Target, the ribosomal protein S18 acetylase RimI from Arachidicoccus: MTTIRTATLKDLDAIHQIETESFPQAEAASYERLLARLQVFADHFWVMEMDDTIKDEPVIAGFINGMVTGLDKIEDQMFENASLHDNKGEWQSVFGLAVSPAFRNRGIAAQLIYHLIADSTATAKTSITLTCKEHLVKYYQKFGFRDAGISQSNHGGAVWHDMQLRL

Starting design, an 82-residue minibinder: MSEEEREAERLGNEMREAMLILFLYARQGNPHVKEAFREGMREFIEDLERELEQAKRDGIPPEAARELEEAIERLKEALARL

Here is the predicted structure of the unmutated complex.
Amino acid sequence: MTTIRTATLKDLDAIHQIETESFPQAEAASYERLLARLQVFADHFWVMEMDDTIKDEPVIAGFINGMVTGLDKIEDQMFENASLHDNKGEWQSVFGLAVSPAFRNRGIAAQLIYHLIADSTATAKTSITLTCKEHLVKYYQKFGFRDAGISQSNHGGAVWHDMQLRL
Amino acid sequence: MSEEEREAERLGNEMREAMLILFLYARQGNPHVKEAFREGMREFIEDLERELEQAKRDGIPPEAARELEEAIERLKEALARL
Repeated sequence: MTTIRTATLKDLDAIHQIETESFPQAEAASYERLLARLQVFADHFWVMEMDDTIKDEPVIAGFINGMVTGLDKIEDQMFENASLHDNKGEWQSVFGLAVSPAFRNRGIAAQLIYHLIADSTATAKTSITLTCKEHLVKYYQKFGFRDAGISQSNHGGAVWHDMQLRL
Repeated sequence: MSEEEREAERLGNEMREAMLILFLYARQGNPHVKEAFREGMREFIEDLERELEQAKRDGIPPEAARELEEAIERLKEALARL
């Protein structure tokens, strides 16, 4: 049985483990950064919970998160400062989409993206914005995001593309 | 598994994921993004076609090539029904 739900502080250790498994150290959010996000915008932090019949308790298979903002693109300070979250903003960002290696190839990333899109629509956001590396541009285009070109962001020392989906 | 078999497996995984995305869109997709979704998926399917042609030149097994061709046709049909 699989369920997408908003994260709680009890999920922090699992979220952090998936973050470190999924992103280079220079790009991955620290434990303290993830804690701050859960404290400020847990209602924009979703996890895929799956039954694990072997452990007799559910496990976190993946997550998607991002703050709400009044800015039409992601800026580097947003990754570092969860208090920039603006619940009256028109833009839903995505800071990270990650699926545990043990659960890949089951469509979990797609389900998390569609859940965020559905939430953004239901709460009247005008657009969703994210940054991704060039090799992921076509992945996000499958969901209707358009490539808006090279981002001003240099988070983690990488080159990013700004991606946008107008709702 | 040979390199050619790994190449075919990677393409198959991408095609299965694209089909899941089409299925999820059909059941719960946001109609406000329908045209953007169609265009993005069409471009992705065209890329898969180019990759399959390269994989065939690289010598993937003929049965795998046929299965991948059939998967692309199913993707095109699913997209057309949206």

The site centred on two helical stretches of the target, one bearing A110, Q111, Y114, I117, A118 and T121 and the other running from K138 to F143, flanked by loop residues G107, G144 and L167 and strand residue L165. On the binder's first helix, L20, I21, L24 and Y25 lay against this surface, and E17 formed a salt bridge with target K142. In the following loop, N30 reached target T121, while H32 and V33 met target L167. The second helix placed F37, M41 and F44 against target K142 and paired D47 with target K138. All structures were predicted, and the effect of each mutation on binding was assessed by computation rather than measured.

L24->K + Y25->F ranked far worse than the starting design, which remained the working design. Binder L24 had rested on target A110, Q111 and Y114, with Y25 also against Y114, but the mutant could not be placed reliably on the target. A charge in a largely nonpolar contact seemed a likelier cause than the loss of a tyrosine hydroxyl, although the two were not separated.

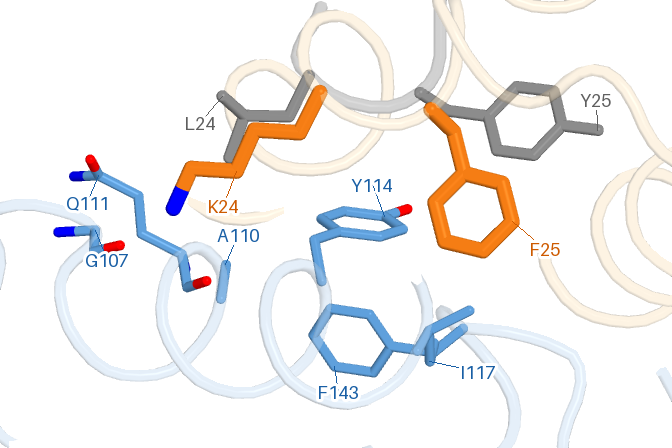
L24->K + Y25->F overlaid on the earlier pose near target A110, Q111 and Y114, with old side chains gray, new ones orange and target residues blue. Each close-up shows one of several predicted models, with close polar atoms joined by dashes; the text follows the consensus of the predictions, so the two can differ.

I21->V + Q28->N ranked better and became the working design. The smaller valine kept its packing on target K142 and F143 but gave up A110 and Y114. Whereas Q28 had only grazed target Y114, N28 packed on it, and the binder backbone at 28 and 29 hydrogen-bonded to it. Binder E17 and F44 also gained packing on target K142 and K138, respectively. Together, the shorter side chains may have let the helix settle more closely around the tyrosine.

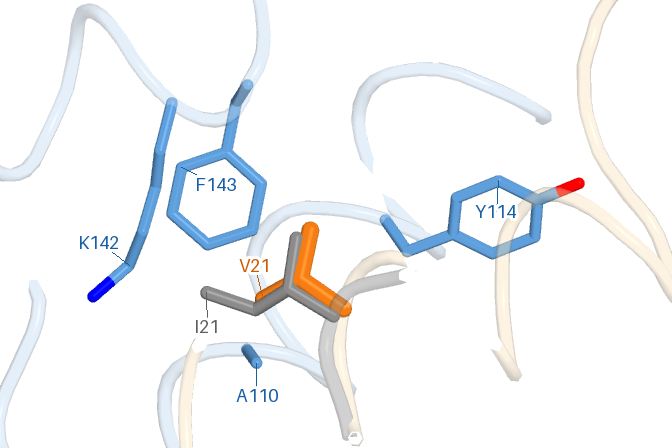
I21->V with target A110, Y114, K142 and F143.

With Y25->A + N28->G, the design ranked worse, and both mutations were discarded. Position 25 touched target Y114 only lightly before and after. G28 kept the backbone hydrogen bond to that residue but lost the packing, and the bond from binder G29 disappeared. Binder V33 left target L165, though F37 gained I117. Removing side chains here probably loosened the fit, and glycine may also have made the helix end more flexible.

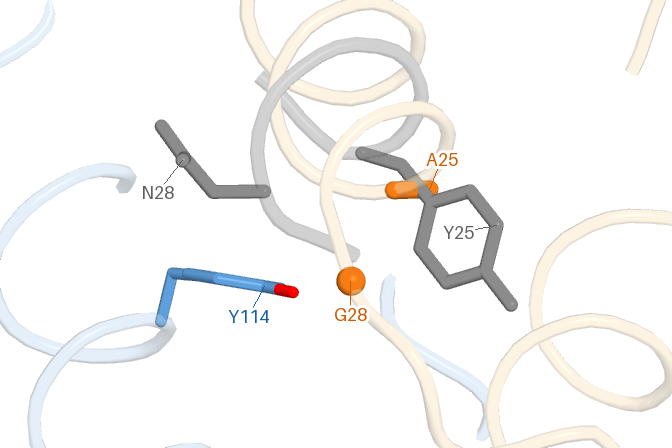
N28->G + Y25->A beside target Y114.

N13->D + H32->S + A36->S also ranked worse and was not kept. Position 13, on the first helix, had no consistent target contact in either form. In the loop, S32 replaced a faint contact with target L167 by a hydrogen bond to its backbone, and on the second helix S36 packed on target G144, which alanine had only brushed. Binder G29 lost its hydrogen bond to target Y114, but the contacts did not clearly explain the decline.

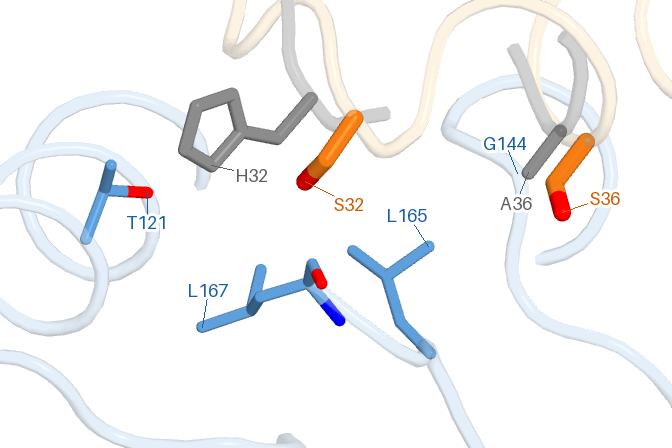
A36->S + H32->S with target T121, G144, L165 and L167.

The mutant F37->Y + D47->Y ranked below the working design and was dropped. Y37 stayed on target F143 but no longer packed on K142. Y47 still lay against target K138 but, being uncharged, could not form the aspartate's salt bridge. Binder V33 also lost target L165. The missing charge pair was a plausible cause, as was an added hydroxyl in a nonpolar contact.

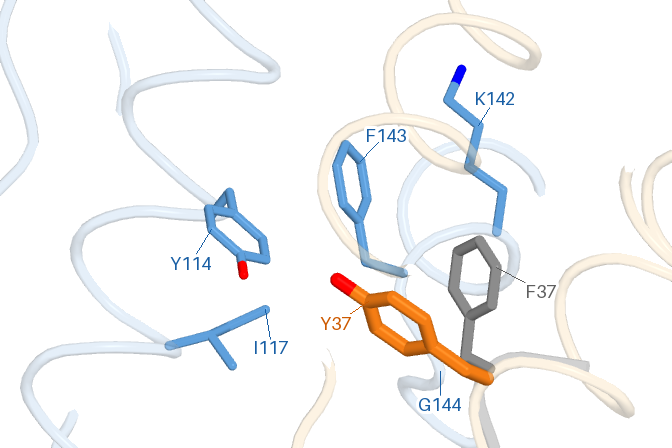
F37->Y among target Y114, I117, K142, F143 and G144.

V21->H + F44->R + D47->E ranked far worse, leaving the working design unchanged. No dependable pose was obtained. Binder V21 had packed on target K142 and F143, F44 on K138 and K142, and D47 had paired with K138. Glutamate preserved the charge at 47, so suspicion fell mainly on the bulkier, polar histidine and on an arginine set between two lysines that would be expected to repel it.

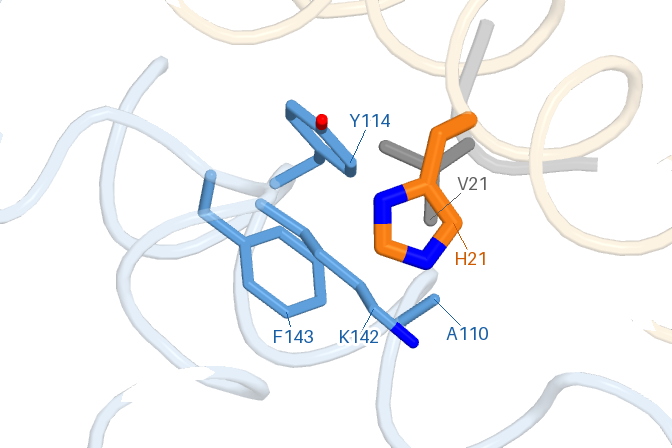
V21->H with target A110, Y114, K142 and F143.

N30->L + M41->F likewise ranked far worse and was rejected. Binder N30 had packed on and hydrogen-bonded to target T121, and M41 had lain against target K142. The mutant's placement was too uncertain to read new contacts. Leucine may have fitted the loop poorly, or a rigid ring may have failed to follow the lysine as flexible methionine could.

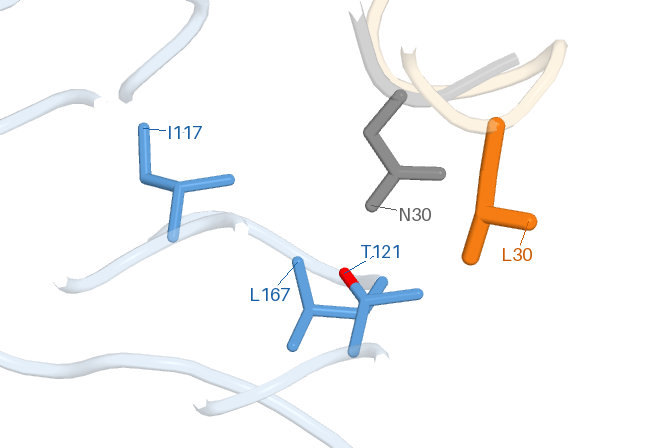
N30->L overlaid on the earlier pose near target I117, T121 and L167.

L24->A + N30->H ranked far below the working design and was set aside. Here too, the binder found no well-defined position. Alanine removed most of the side chain that had packed on target Q111, while histidine put a ring where asparagine had bonded to target T121. Both positions had already figured in poorly ranked mutants, but only alongside other mutations, so neither could be blamed alone.

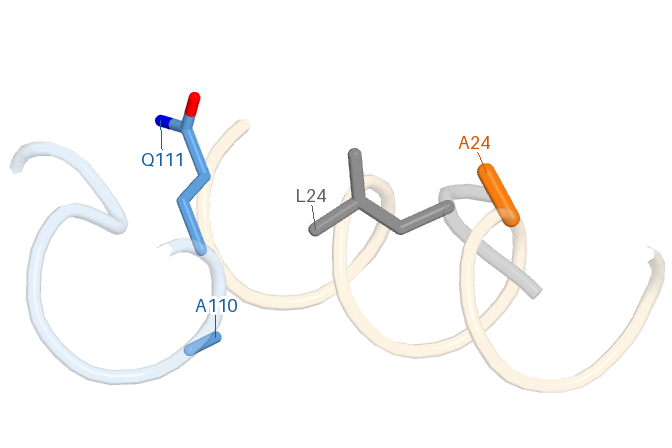
L24->A overlaid on the earlier pose near target A110 and Q111.

K34->R + A36->S ranked better, and both mutations were carried forward. Position 34, on the second helix, made no lasting target contact as lysine or arginine, and S36 only skimmed target G144 and L165, as alanine had. The contacts therefore offered no explanation for the gain. A36->S had also appeared in a mutant that ranked worse, so it did not guarantee an improvement.

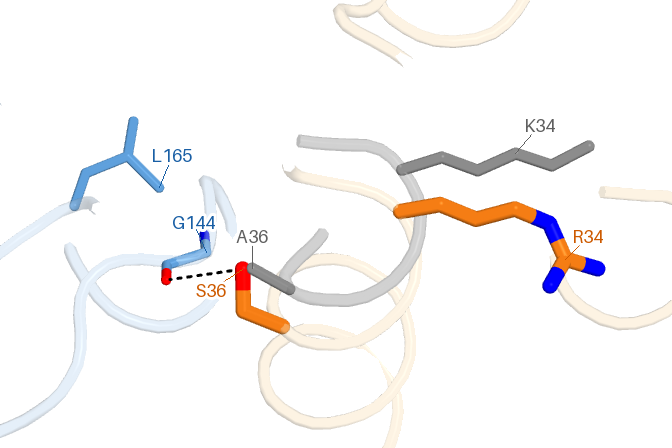
A36->S + K34->R with target G144 and L165.

For E17->A + S36->N + F37->M, the ranking was far worse, and the working design was retained. Binder E17 had packed on target A110, Y139 and K142 and formed a salt bridge with the lysine, which alanine scarcely reached. M37 exchanged packing on target F143 for glancing contacts. N36 gained a hydrogen bond to the backbone of target R166, but the binder shifted, losing the N30 hydrogen bond to target T121, the V33 contact with L165 and the D47 salt bridge with K138. The new bond apparently could not offset these losses.

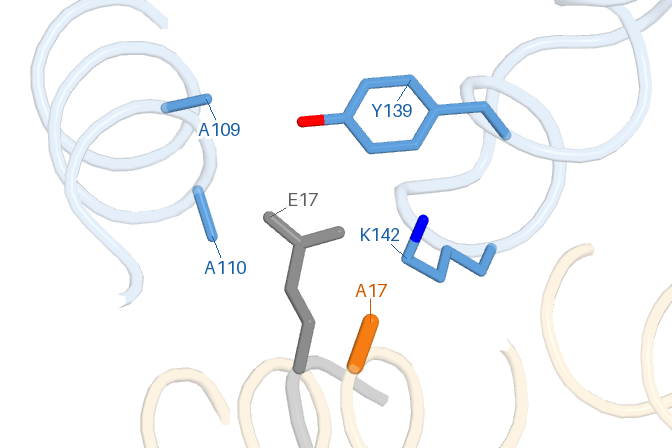
E17->A with target A109, A110, Y139 and K142.

N30->F + F44->E ranked far worse and was not adopted. The prediction gave no trustworthy complex. Phenylalanine at 30 could not hydrogen-bond to target T121 and may have crowded the loop. Glutamate at 44 suited the charge of target K138 and K142 but removed the ring that had packed on both. Because arginine there had also accompanied a steep decline, this position may have needed nonpolar surface against the lysines' hydrocarbon stems more than either charge.

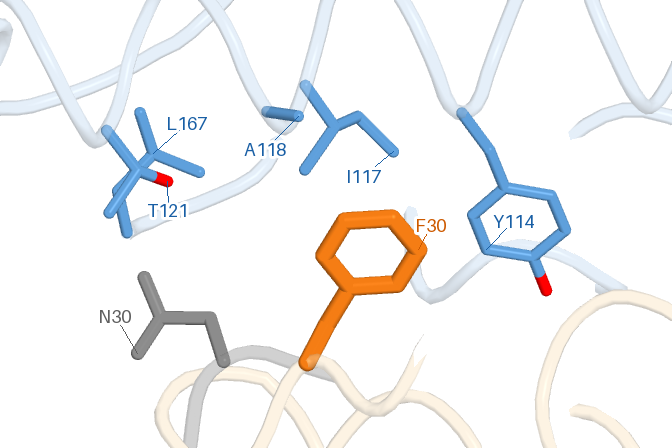
N30->F among target Y114, I117, A118, T121 and L167.

The combination Y25->V + F37->Y + M41->Y ranked far worse and was discarded. Binder Y25 had been in light contact with target Y114, F37 had packed on F143 and M41 on K142, whereas the mutant had no reliable arrangement. Tyrosines one turn apart on the second helix may have added too much bulk and polarity. This agreed with the earlier declines involving Y37 and an aromatic residue at 41, though valine's weak helix preference could also have contributed.

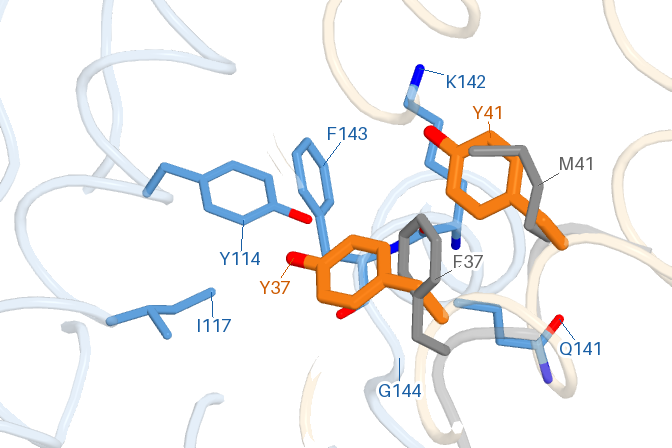
F37->Y + M41->Y overlaid on the earlier pose near target Y114, Q141, K142 and F143.

E17->L + L24->N ranked far worse as well, so the working design stood. The model did not settle on a convincing pose. Leucine at 17 could not form the salt bridge with target K142, and asparagine at 24 put a short polar group where leucine had packed on target Q111 and Y114. The pair inverted the chemistry of two interface positions on the first helix, and either mutation might have been enough.

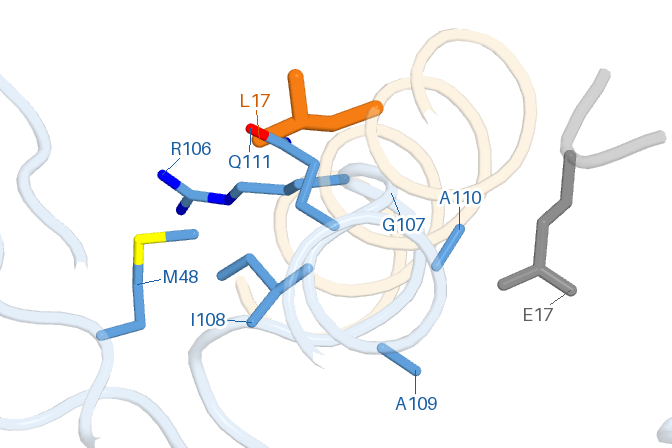
E17->L overlaid on the earlier pose near target R106, G107, A109 and A110.

M15->A + N30->V + H32->S ranked better and replaced the working design. Position 15, on the first helix, had no stable target contact either way. V30 gave up the hydrogen bond to target T121 and packed on A118, while S32 traded histidine's packing on target L167 for slight contacts with T121 and L167. Elsewhere, binder Y25 packed on target Y114, the V21 backbone hydrogen-bonded to it, and E51 formed a salt bridge with target K138, although E17 lost A110. The T121 bond was thus dispensable in this setting. Compact valine may have fitted where leucine, histidine and phenylalanine had not, but its contribution was not isolated.

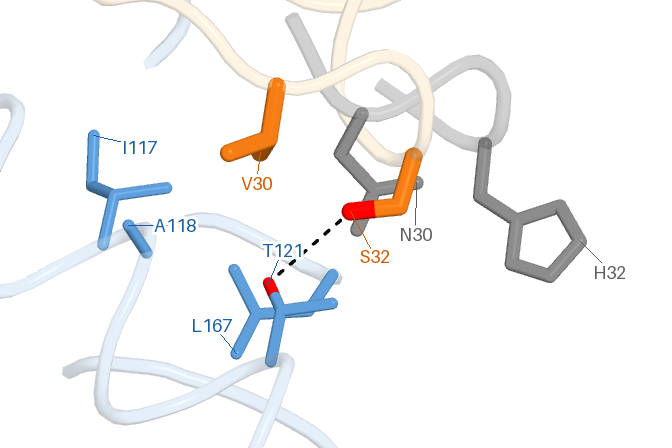
N30->V + H32->S with target I117, A118, T121 and L167.

A18->D + V21->M + G40->E ranked far worse and was not carried forward. Binder A18 had lain just within reach of target K142, and G40 of Q141 and K142, but adding acids there did not yield a credible complex. They may have lacked room, or methionine may have been too long for the space that V21 filled against target K142 and F143, consistent with the earlier result for histidine.

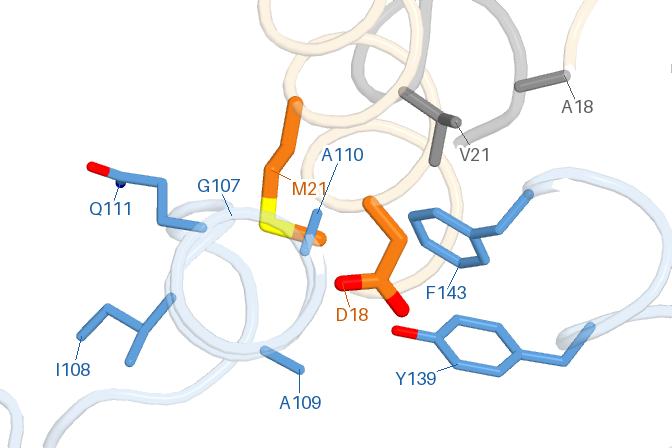
V21->M + A18->D overlaid on the earlier pose near target A110, Y139 and F143.

The best design overall carried M15->A + I21->V + Q28->N + N30->V + H32->S + K34->R + A36->S. It ranked far better than the starting design, and its interface was predicted with confidence.

Final design: MSEEEREAERLGNEAREAMLVLFLYARNGVPSVRESFREGMREFIEDLERELEQAKRDGIPPEAARELEEAIERLKEALARL

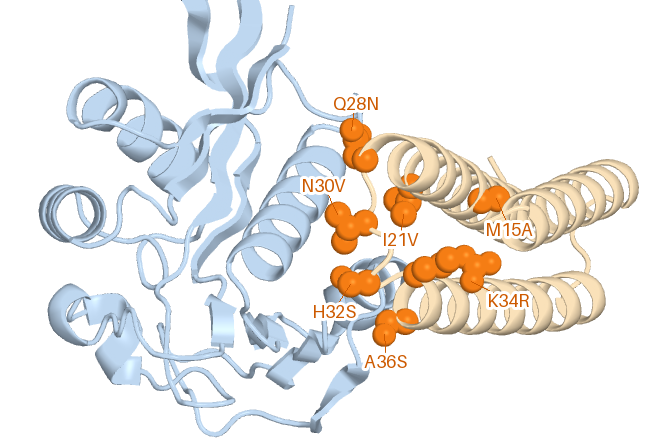
The final complex, with the target pale blue, the binder pale orange and side chains that differ from the start as orange spheres.

The predictions favored compact, mostly nonpolar packing bordered by acidic residues. On the binder's first helix, this meant a small branched side chain at 21 against target K142 and F143, leucines at 20 and 24 over target G107, with L24 extending to Q111 and Y114, and Y25 and N28 against Y114. In the loop, valines at 30 and 33 covered target A118, I117, L165 and L167. On the second helix, F37, M41 and F44 supplied nonpolar surface for target F143 and the stems of K138 and K142. Those lysines were matched in charge by binder E17 for K142 and by E14, D47 and E51 for K138, although binder R10 remained as a like charge near K138.

The predictions disfavored mutants with histidine or methionine at 21, a polar or truncated residue at 24, glycine at 28, leucine or a ring at 30, tyrosine at 37, an aromatic residue at 41, a charge at 44, or loss of the acid at 17 or 47. Because every mutant combined mutations, these preferences were inferred from recurring patterns and chemistry rather than established position by position.